The starting design was a 64-residue minibinder that sat with its third strand paired against a strand of the target, a CinA C-terminal domain-containing protein from Clostridia.

Target sequence: MDAAFLKYPDAAKVGELLGQKGLTLALAESCTGGLVSARITGVPGSSLYYKGGVVSYDNRVKEKVLGVNAQDLKLYGAVSRQVARGMALGVKDLLEADIALSVTGIAGPGGGTEDKPVGLVYIGLSSREITKEYELHLAGSRDEIRRATVKEALEILRSYLTMQ

Starting binder: DRLLRRFLAFVAAVLRRMPADTRILRAVPRTMDDGTLRGELITKRPGKEPENVIIMVAPRPEDQ

Binder Asn52, Ile54 and Met56 made backbone hydrogen bonds along target Glu135, His137 and Ala139. The binder's first helix lay over His137, while its Arg30, Arg38 and Arg60 formed salt bridges with Glu155, Glu152 and Glu144 on a target helix. All structures and binding outcomes described here were computed, not measured. Each mutant was built on the incumbent, the best design so far, and compared with it. Mutations always refer to the binder.

The first mutant changed Phe10, which lay against target His137, Leu138 and Ala139, to Tyr, and Val53, beside target Glu135, to Ala. Its complex was predicted to form less readily. Tyr10 added a hydrogen bond to the target's Leu138 backbone, but salt bridges to target Arg81 and Glu155 disappeared, perhaps outweighing that gain.

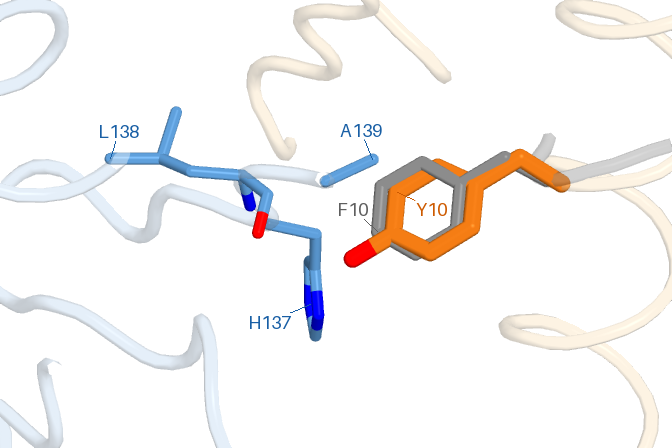
Phe10 to Tyr beside target His137, Leu138 and Ala139, with the old side chain gray, the new one orange and target residues blue. Here and below, any dashes link polar atoms that lie close in one sampled model; a bond that most other predictions lack is treated as absent in the text.

Phe10 to Tyr was then combined with Arg30 to Lys and Arg38 to Phe, replacing the partners of target Glu155 and Glu152. The predicted effect on binding was strongly negative. No reliable placement emerged, leaving the cause uncertain.

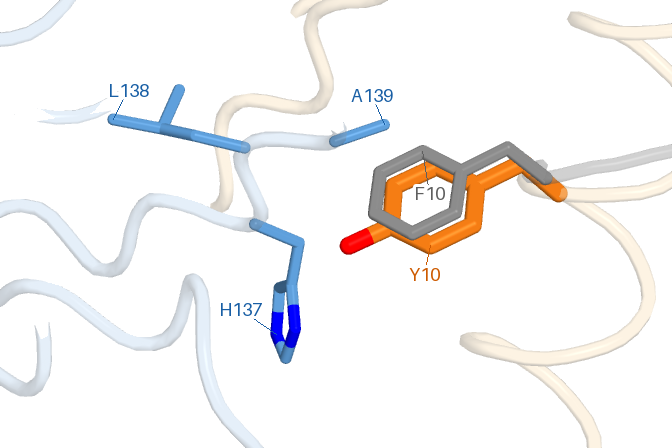
Phe10 to Tyr with target His137, Leu138 and Ala139.

Next came Phe10 to His, in the same helix contact, with Arg26 to Gln, which had no lasting target partner. Predicted affinity roughly equalled the incumbent's, and the incumbent stayed. His10 gave up target Leu138 but hydrogen-bonded to the His137 backbone, apparently an even trade.

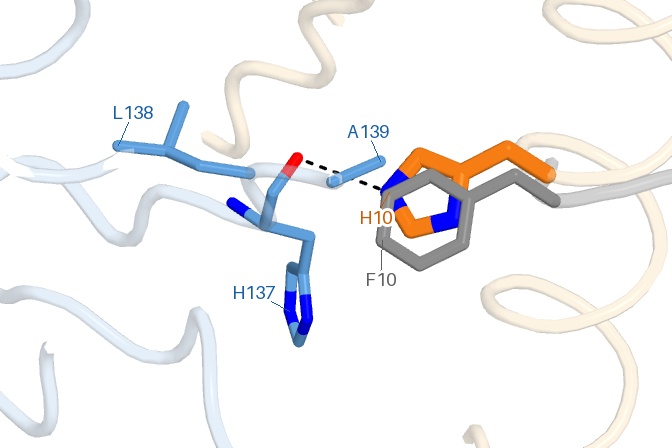
Phe10 to His with target His137, Leu138 and Ala139.

Arg38 to Tyr removed a bridge to target Glu152, while Ile55 to Thr altered a residue that grazed target His137. The pair seemed to hurt modelled binding severely. Again no dependable pose was found with an aromatic residue at 38, though neither mutant isolated that change.

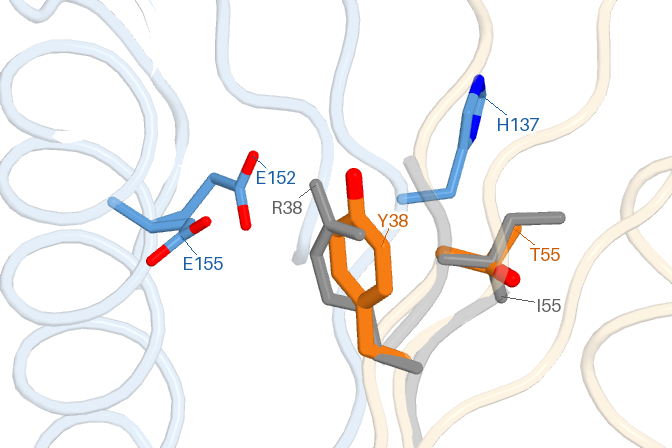
Arg38 to Tyr and Ile55 to Thr with target His137, Glu152 and Glu155.

Phe10 to Tyr returned with Asp34 to Ser, in a loop that brushed target Lys151. Predicted affinity diminished. Tyr10 again bonded to the target's Leu138 backbone, but binder Arg60 lost target Glu144. Tyrosine had now appeared in three poorer mutants, suggesting that its extra bond offered little.

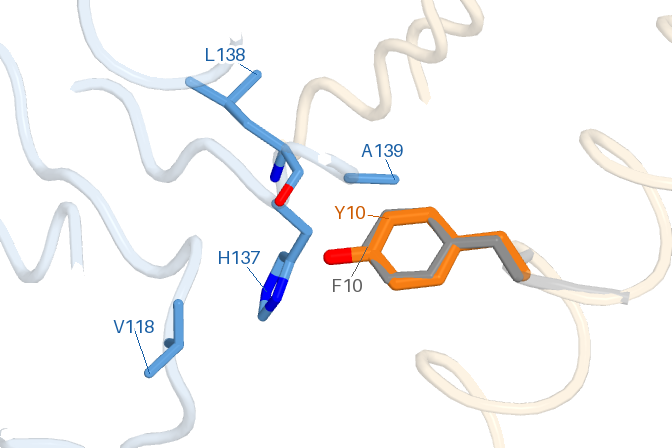
Phe10 to Tyr with target Val118, His137, Leu138 and Ala139.

Another mutant joined Phe10 to Gln with Asn52 to His and Val53 to Ile. Asn52 had hydrogen-bonded to target Lys132 and rested on Tyr134, with Val53 against target Glu135. The complex was expected to form less readily. Strand pairing survived, but Gln10 scarcely reached the target and His52 lacked the Lys132 bond, either of which could have mattered.

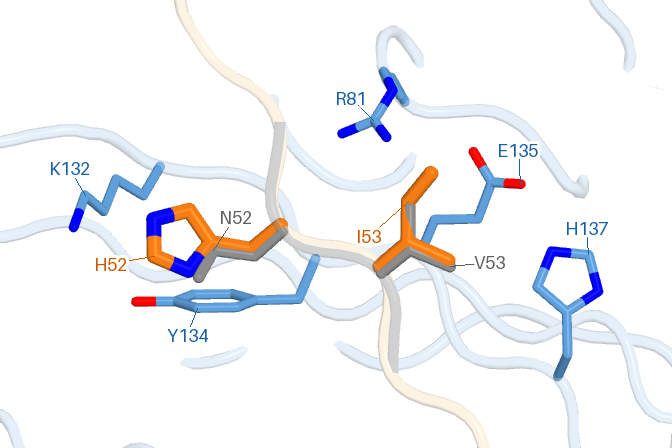
Asn52 to His and Val53 to Ile with target Arg81, Lys132, Tyr134, Glu135 and His137.

Arg30 to Gln and Asn52 to Met replaced the partners of target Glu155 and Lys132. The computed effect was strongly negative. Gln30 made no lasting contact, and Met52 kept target Tyr134 but lost both the Lys132 bond and the backbone pairing with Glu135. Two polar anchors had probably failed together.

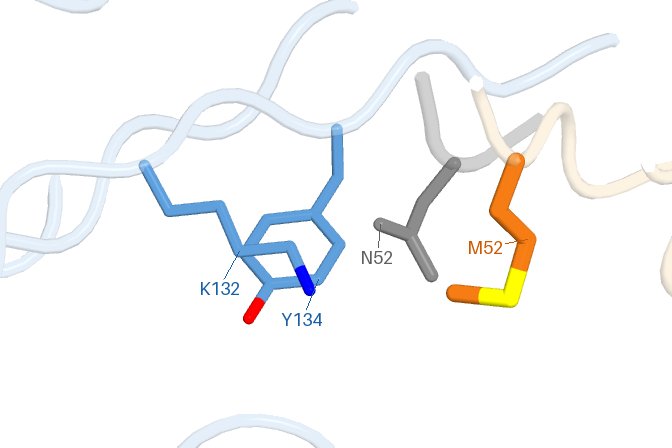
Asn52 to Met with target Lys132 and Tyr134.

Ile54 to Met was paired with Ile55 to Leu. Ile54 had lain against target Tyr134, Leu136 and Glu152, and its neighbour had only skimmed target His137. Predicted affinity trailed the incumbent's by far. The binder moved to target Val54 and Val55. Both isoleucines were beta-branched, a shape that favors strands, and their loss may have undermined the original pairing.

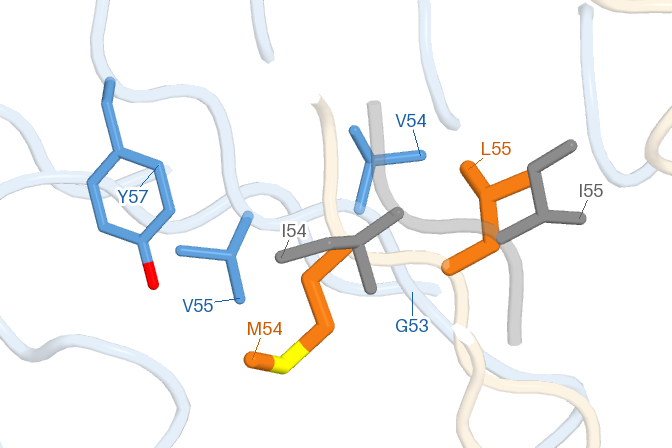
Ile54 to Met and Ile55 to Leu near target Gly53, Val54, Val55 and Tyr57, with the old binder laid onto the new pose.

Arg17 to Glu changed a residue resting on target Pro117, and Val57 to Leu one that brushed target Ala139. These seemed not to matter for predicted binding and were not kept. The Pro117 contact and binder Met56's backbone bond to target Ala139 both vanished, suggesting that they were peripheral.

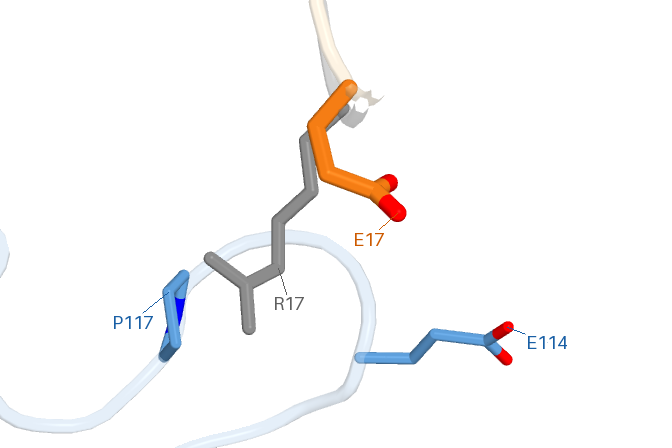
Arg17 to Glu with target Glu114 and Pro117.

Phe10 to Leu, Ile54 to Glu and Arg60 to Lys altered contacts with target His137, Leu136 and Glu144, respectively. Predicted affinity fell sharply. The binder again relocated, with Glu54 at target Val55 and Tyr57 and Leu10 at target Leu94 and Leu95. A carboxylate would plausibly fit poorly where isoleucine had covered nonpolar side chains.

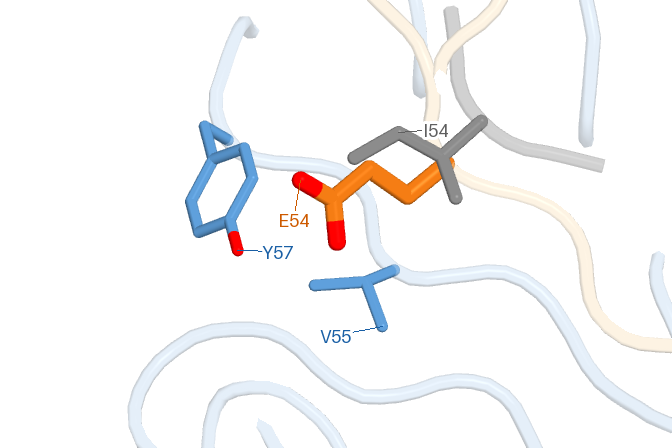
Ile54 to Glu near target Val55 and Tyr57, with the old binder laid onto the new pose.

Phe10 to Leu was also tried with Glu51 to Thr. Glu51 had bridged to target Arg81 while lying near the like-charged Glu135. The complex was predicted to form less readily. Leu10 missed target Ala139, and Thr51 touched Arg81 without an opposing charge, losses that a new bond from binder Arg17 to the target's Asp115 backbone apparently did not repay.

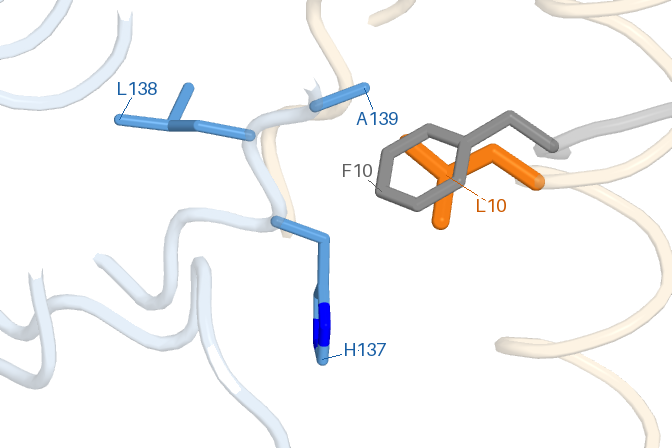
Phe10 to Leu with target His137, Leu138 and Ala139.

The next mutant combined Phe10 to His, over target His137, Glu51 to Arg, beside target Arg81, and Met56 to Lys, against target Leu138 and Glu152. The predicted effect was positive, and it became the incumbent. His10 bonded to the His137 backbone, and Lys56 kept its side-chain packing while adding a salt bridge to Glu152. Lysine's long, charged side chain plausibly suited this mixed surface, although Arg51 now faced a like charge in Arg81 and no mutation could be credited alone.

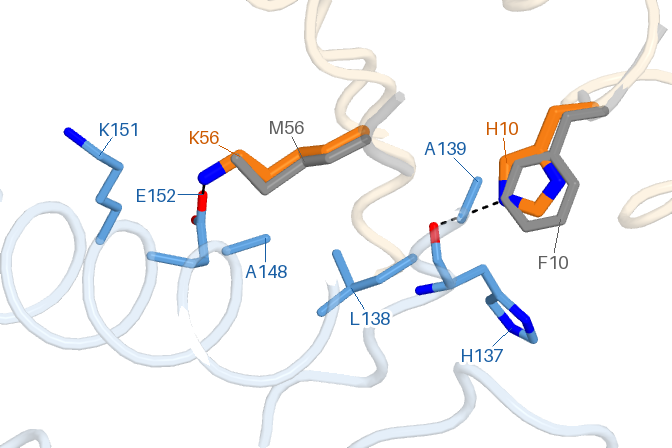
Met56 to Lys and Phe10 to His with target His137, Leu138, Ala139, Ala148, Lys151 and Glu152.

Met18 to Phe and Pro50 to Glu changed loop residues with no consistent target contact. Predicted affinity exceeded the incumbent's, and both were carried forward. Phe18 grazed target Glu135 and His137, and the Glu50 backbone bonded to target Arg81. Binder Glu49 now bridged to Arg81, and binder Arg51 left it for target Glu135. Removing proline may have let the loop sort its charges more favorably.

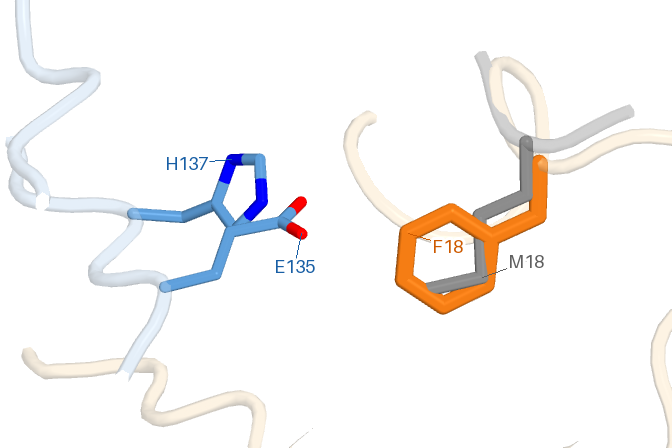
Met18 to Phe with target Glu135 and His137.

Arg38 to Glu and Lys56 to Asn replaced two residues bridging to target Glu152. The pair seemed to make little difference to modelled binding and was not adopted. Glu38 sat near a like charge, and Asn56 kept only its backbone bond to target His137. New packing by binder Arg30 and Asp34 on target Glu155 and Lys151 may have compensated, but the Glu152 bridges appeared dispensable.

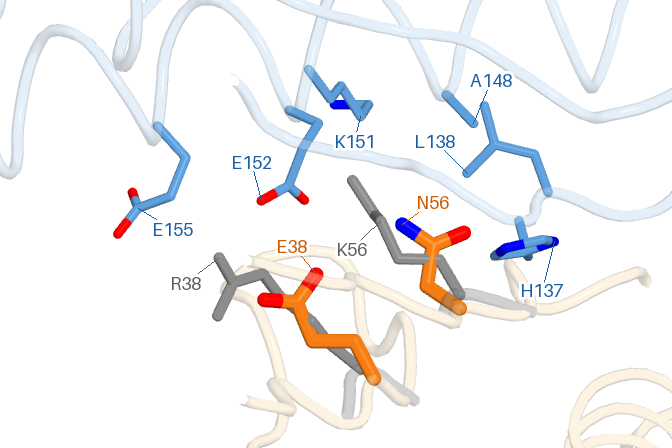
Lys56 to Asn and Arg38 to Glu with target His137, Leu138, Ala148, Lys151, Glu152 and Glu155.

Arg30 to Ile and Lys56 to Trp replaced the partners of target Glu155 and Glu152. Predicted affinity was greatly diminished. Ile30 lost touch with the target, while Trp56 lay on target Leu138 and Ala148. Since asparagine had been tolerated at 56, the ring's bulk or the loss of Arg30 seemed likelier causes than the missing lysine charge.

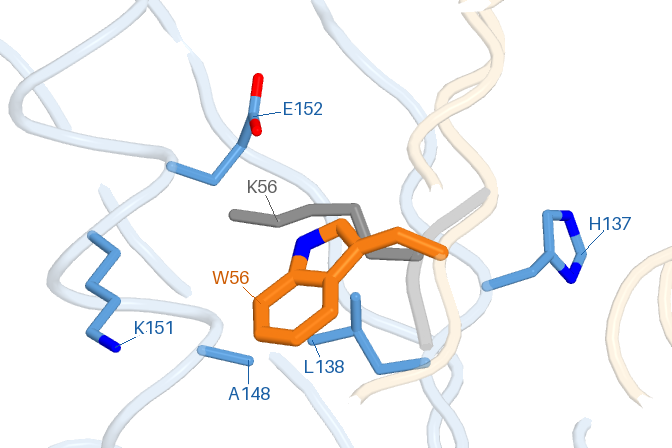
Lys56 to Trp with target His137, Leu138, Ala148, Lys151 and Glu152.

Glu49 to Trp, at the bridge to target Arg81, accompanied Lys56 to Tyr, at target Leu138 and Glu152. The complex was expected to form far less readily. Both rings touched the target, but the two salt bridges and binder Glu50's bond to Arg81 were gone. Aromatic packing was apparently a poor substitute.

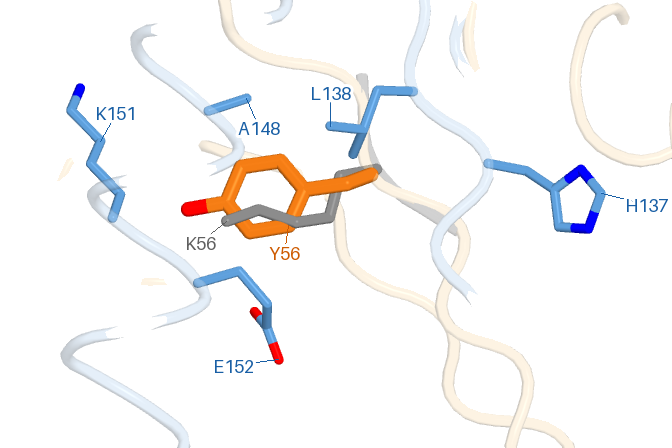
Lys56 to Tyr with target His137, Leu138, Ala148, Lys151 and Glu152.

Met32, then resting on target Glu155, was changed to Tyr, and Glu49, the partner of target Arg81, to Phe. The computed effect was strongly negative. Tyr32 made only glancing contact and Phe49 none that lasted, while bonds to target Arg81 and the Glu133 backbone were lost. This again suggested that the acidic residue helped to seat the loop.

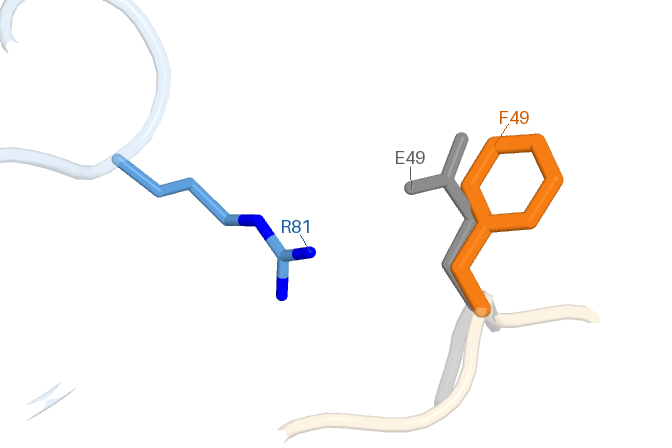
Glu49 to Phe with target Arg81.

Asn52 to Gln, Val53 to Asn and Ile54 to Asn rewrote the stretch lying along target Glu133 to His137. Predicted affinity fell far short of the incumbent's. No credible pose was obtained, perhaps because asparagine favors strands less than valine or isoleucine and offers little nonpolar surface.

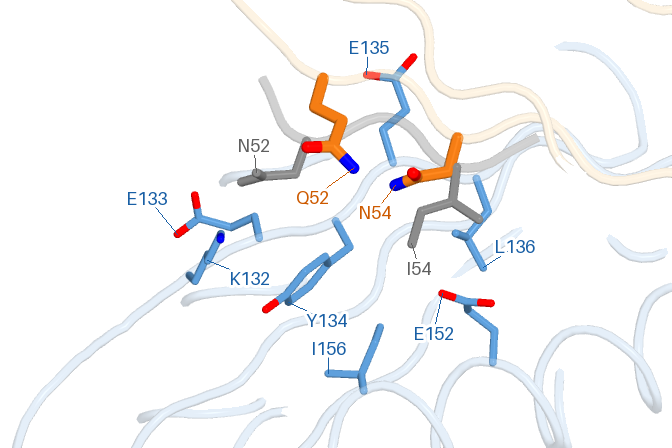
Ile54 to Asn and Asn52 to Gln with target Lys132 to Leu136, Glu152 and Ile156.

Ala13 to Lys, in the first helix, and Gly39 to Leu, in the second strand, changed residues with no regular target contact. They seemed to help predicted binding and were kept. Neither new residue engaged the target, so the contacts did not explain the gain. Replacing a glycine within a strand may have steadied the fold.

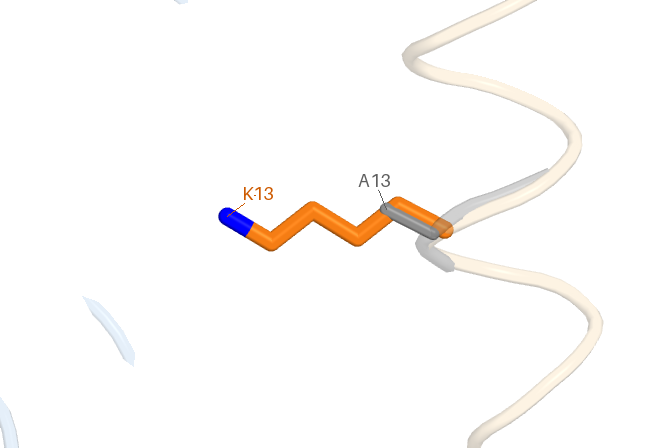
Ala13 to Lys, with no target residue close enough to be drawn.

This mutant was the best overall, with a confidently modelled interface and far better predicted binding than the start. It carried Phe10 to His, Ala13 to Lys, Met18 to Phe, Gly39 to Leu, Pro50 to Glu, Glu51 to Arg and Met56 to Lys.

Final binder: DRLLRRFLAHVAKVLRRFPADTRILRAVPRTMDDGTLRLELITKRPGKEERNVIIKVAPRPEDQ

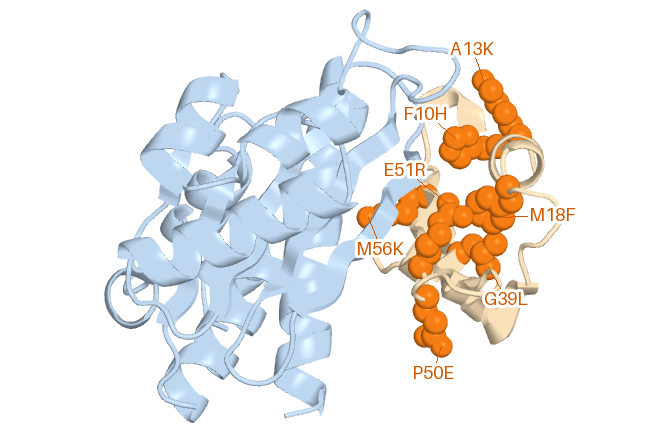
The whole final complex, with the target pale blue, the binder pale orange and side chains that differ from the start as orange spheres.

The predictions favored a binder strand paired with target Glu135 and His137, with Asn at binder position 52 and a branched, nonpolar Ile at 54 covering target Tyr134 and Leu136. Around it, they favored binder Arg30 facing target Glu155, an acidic residue at 49 facing target Arg81, and Arg51 facing target Glu135. His or Phe suited binder position 10, and Lys suited 56, although its bridge to target Glu152 appeared optional. They disfavored Tyr at 10, aromatic residues at 38, 49 and 56, and replacement of Arg30, Asn52 or Ile54. Because every mutant carried several mutations, these preferences remained inferences from combinations.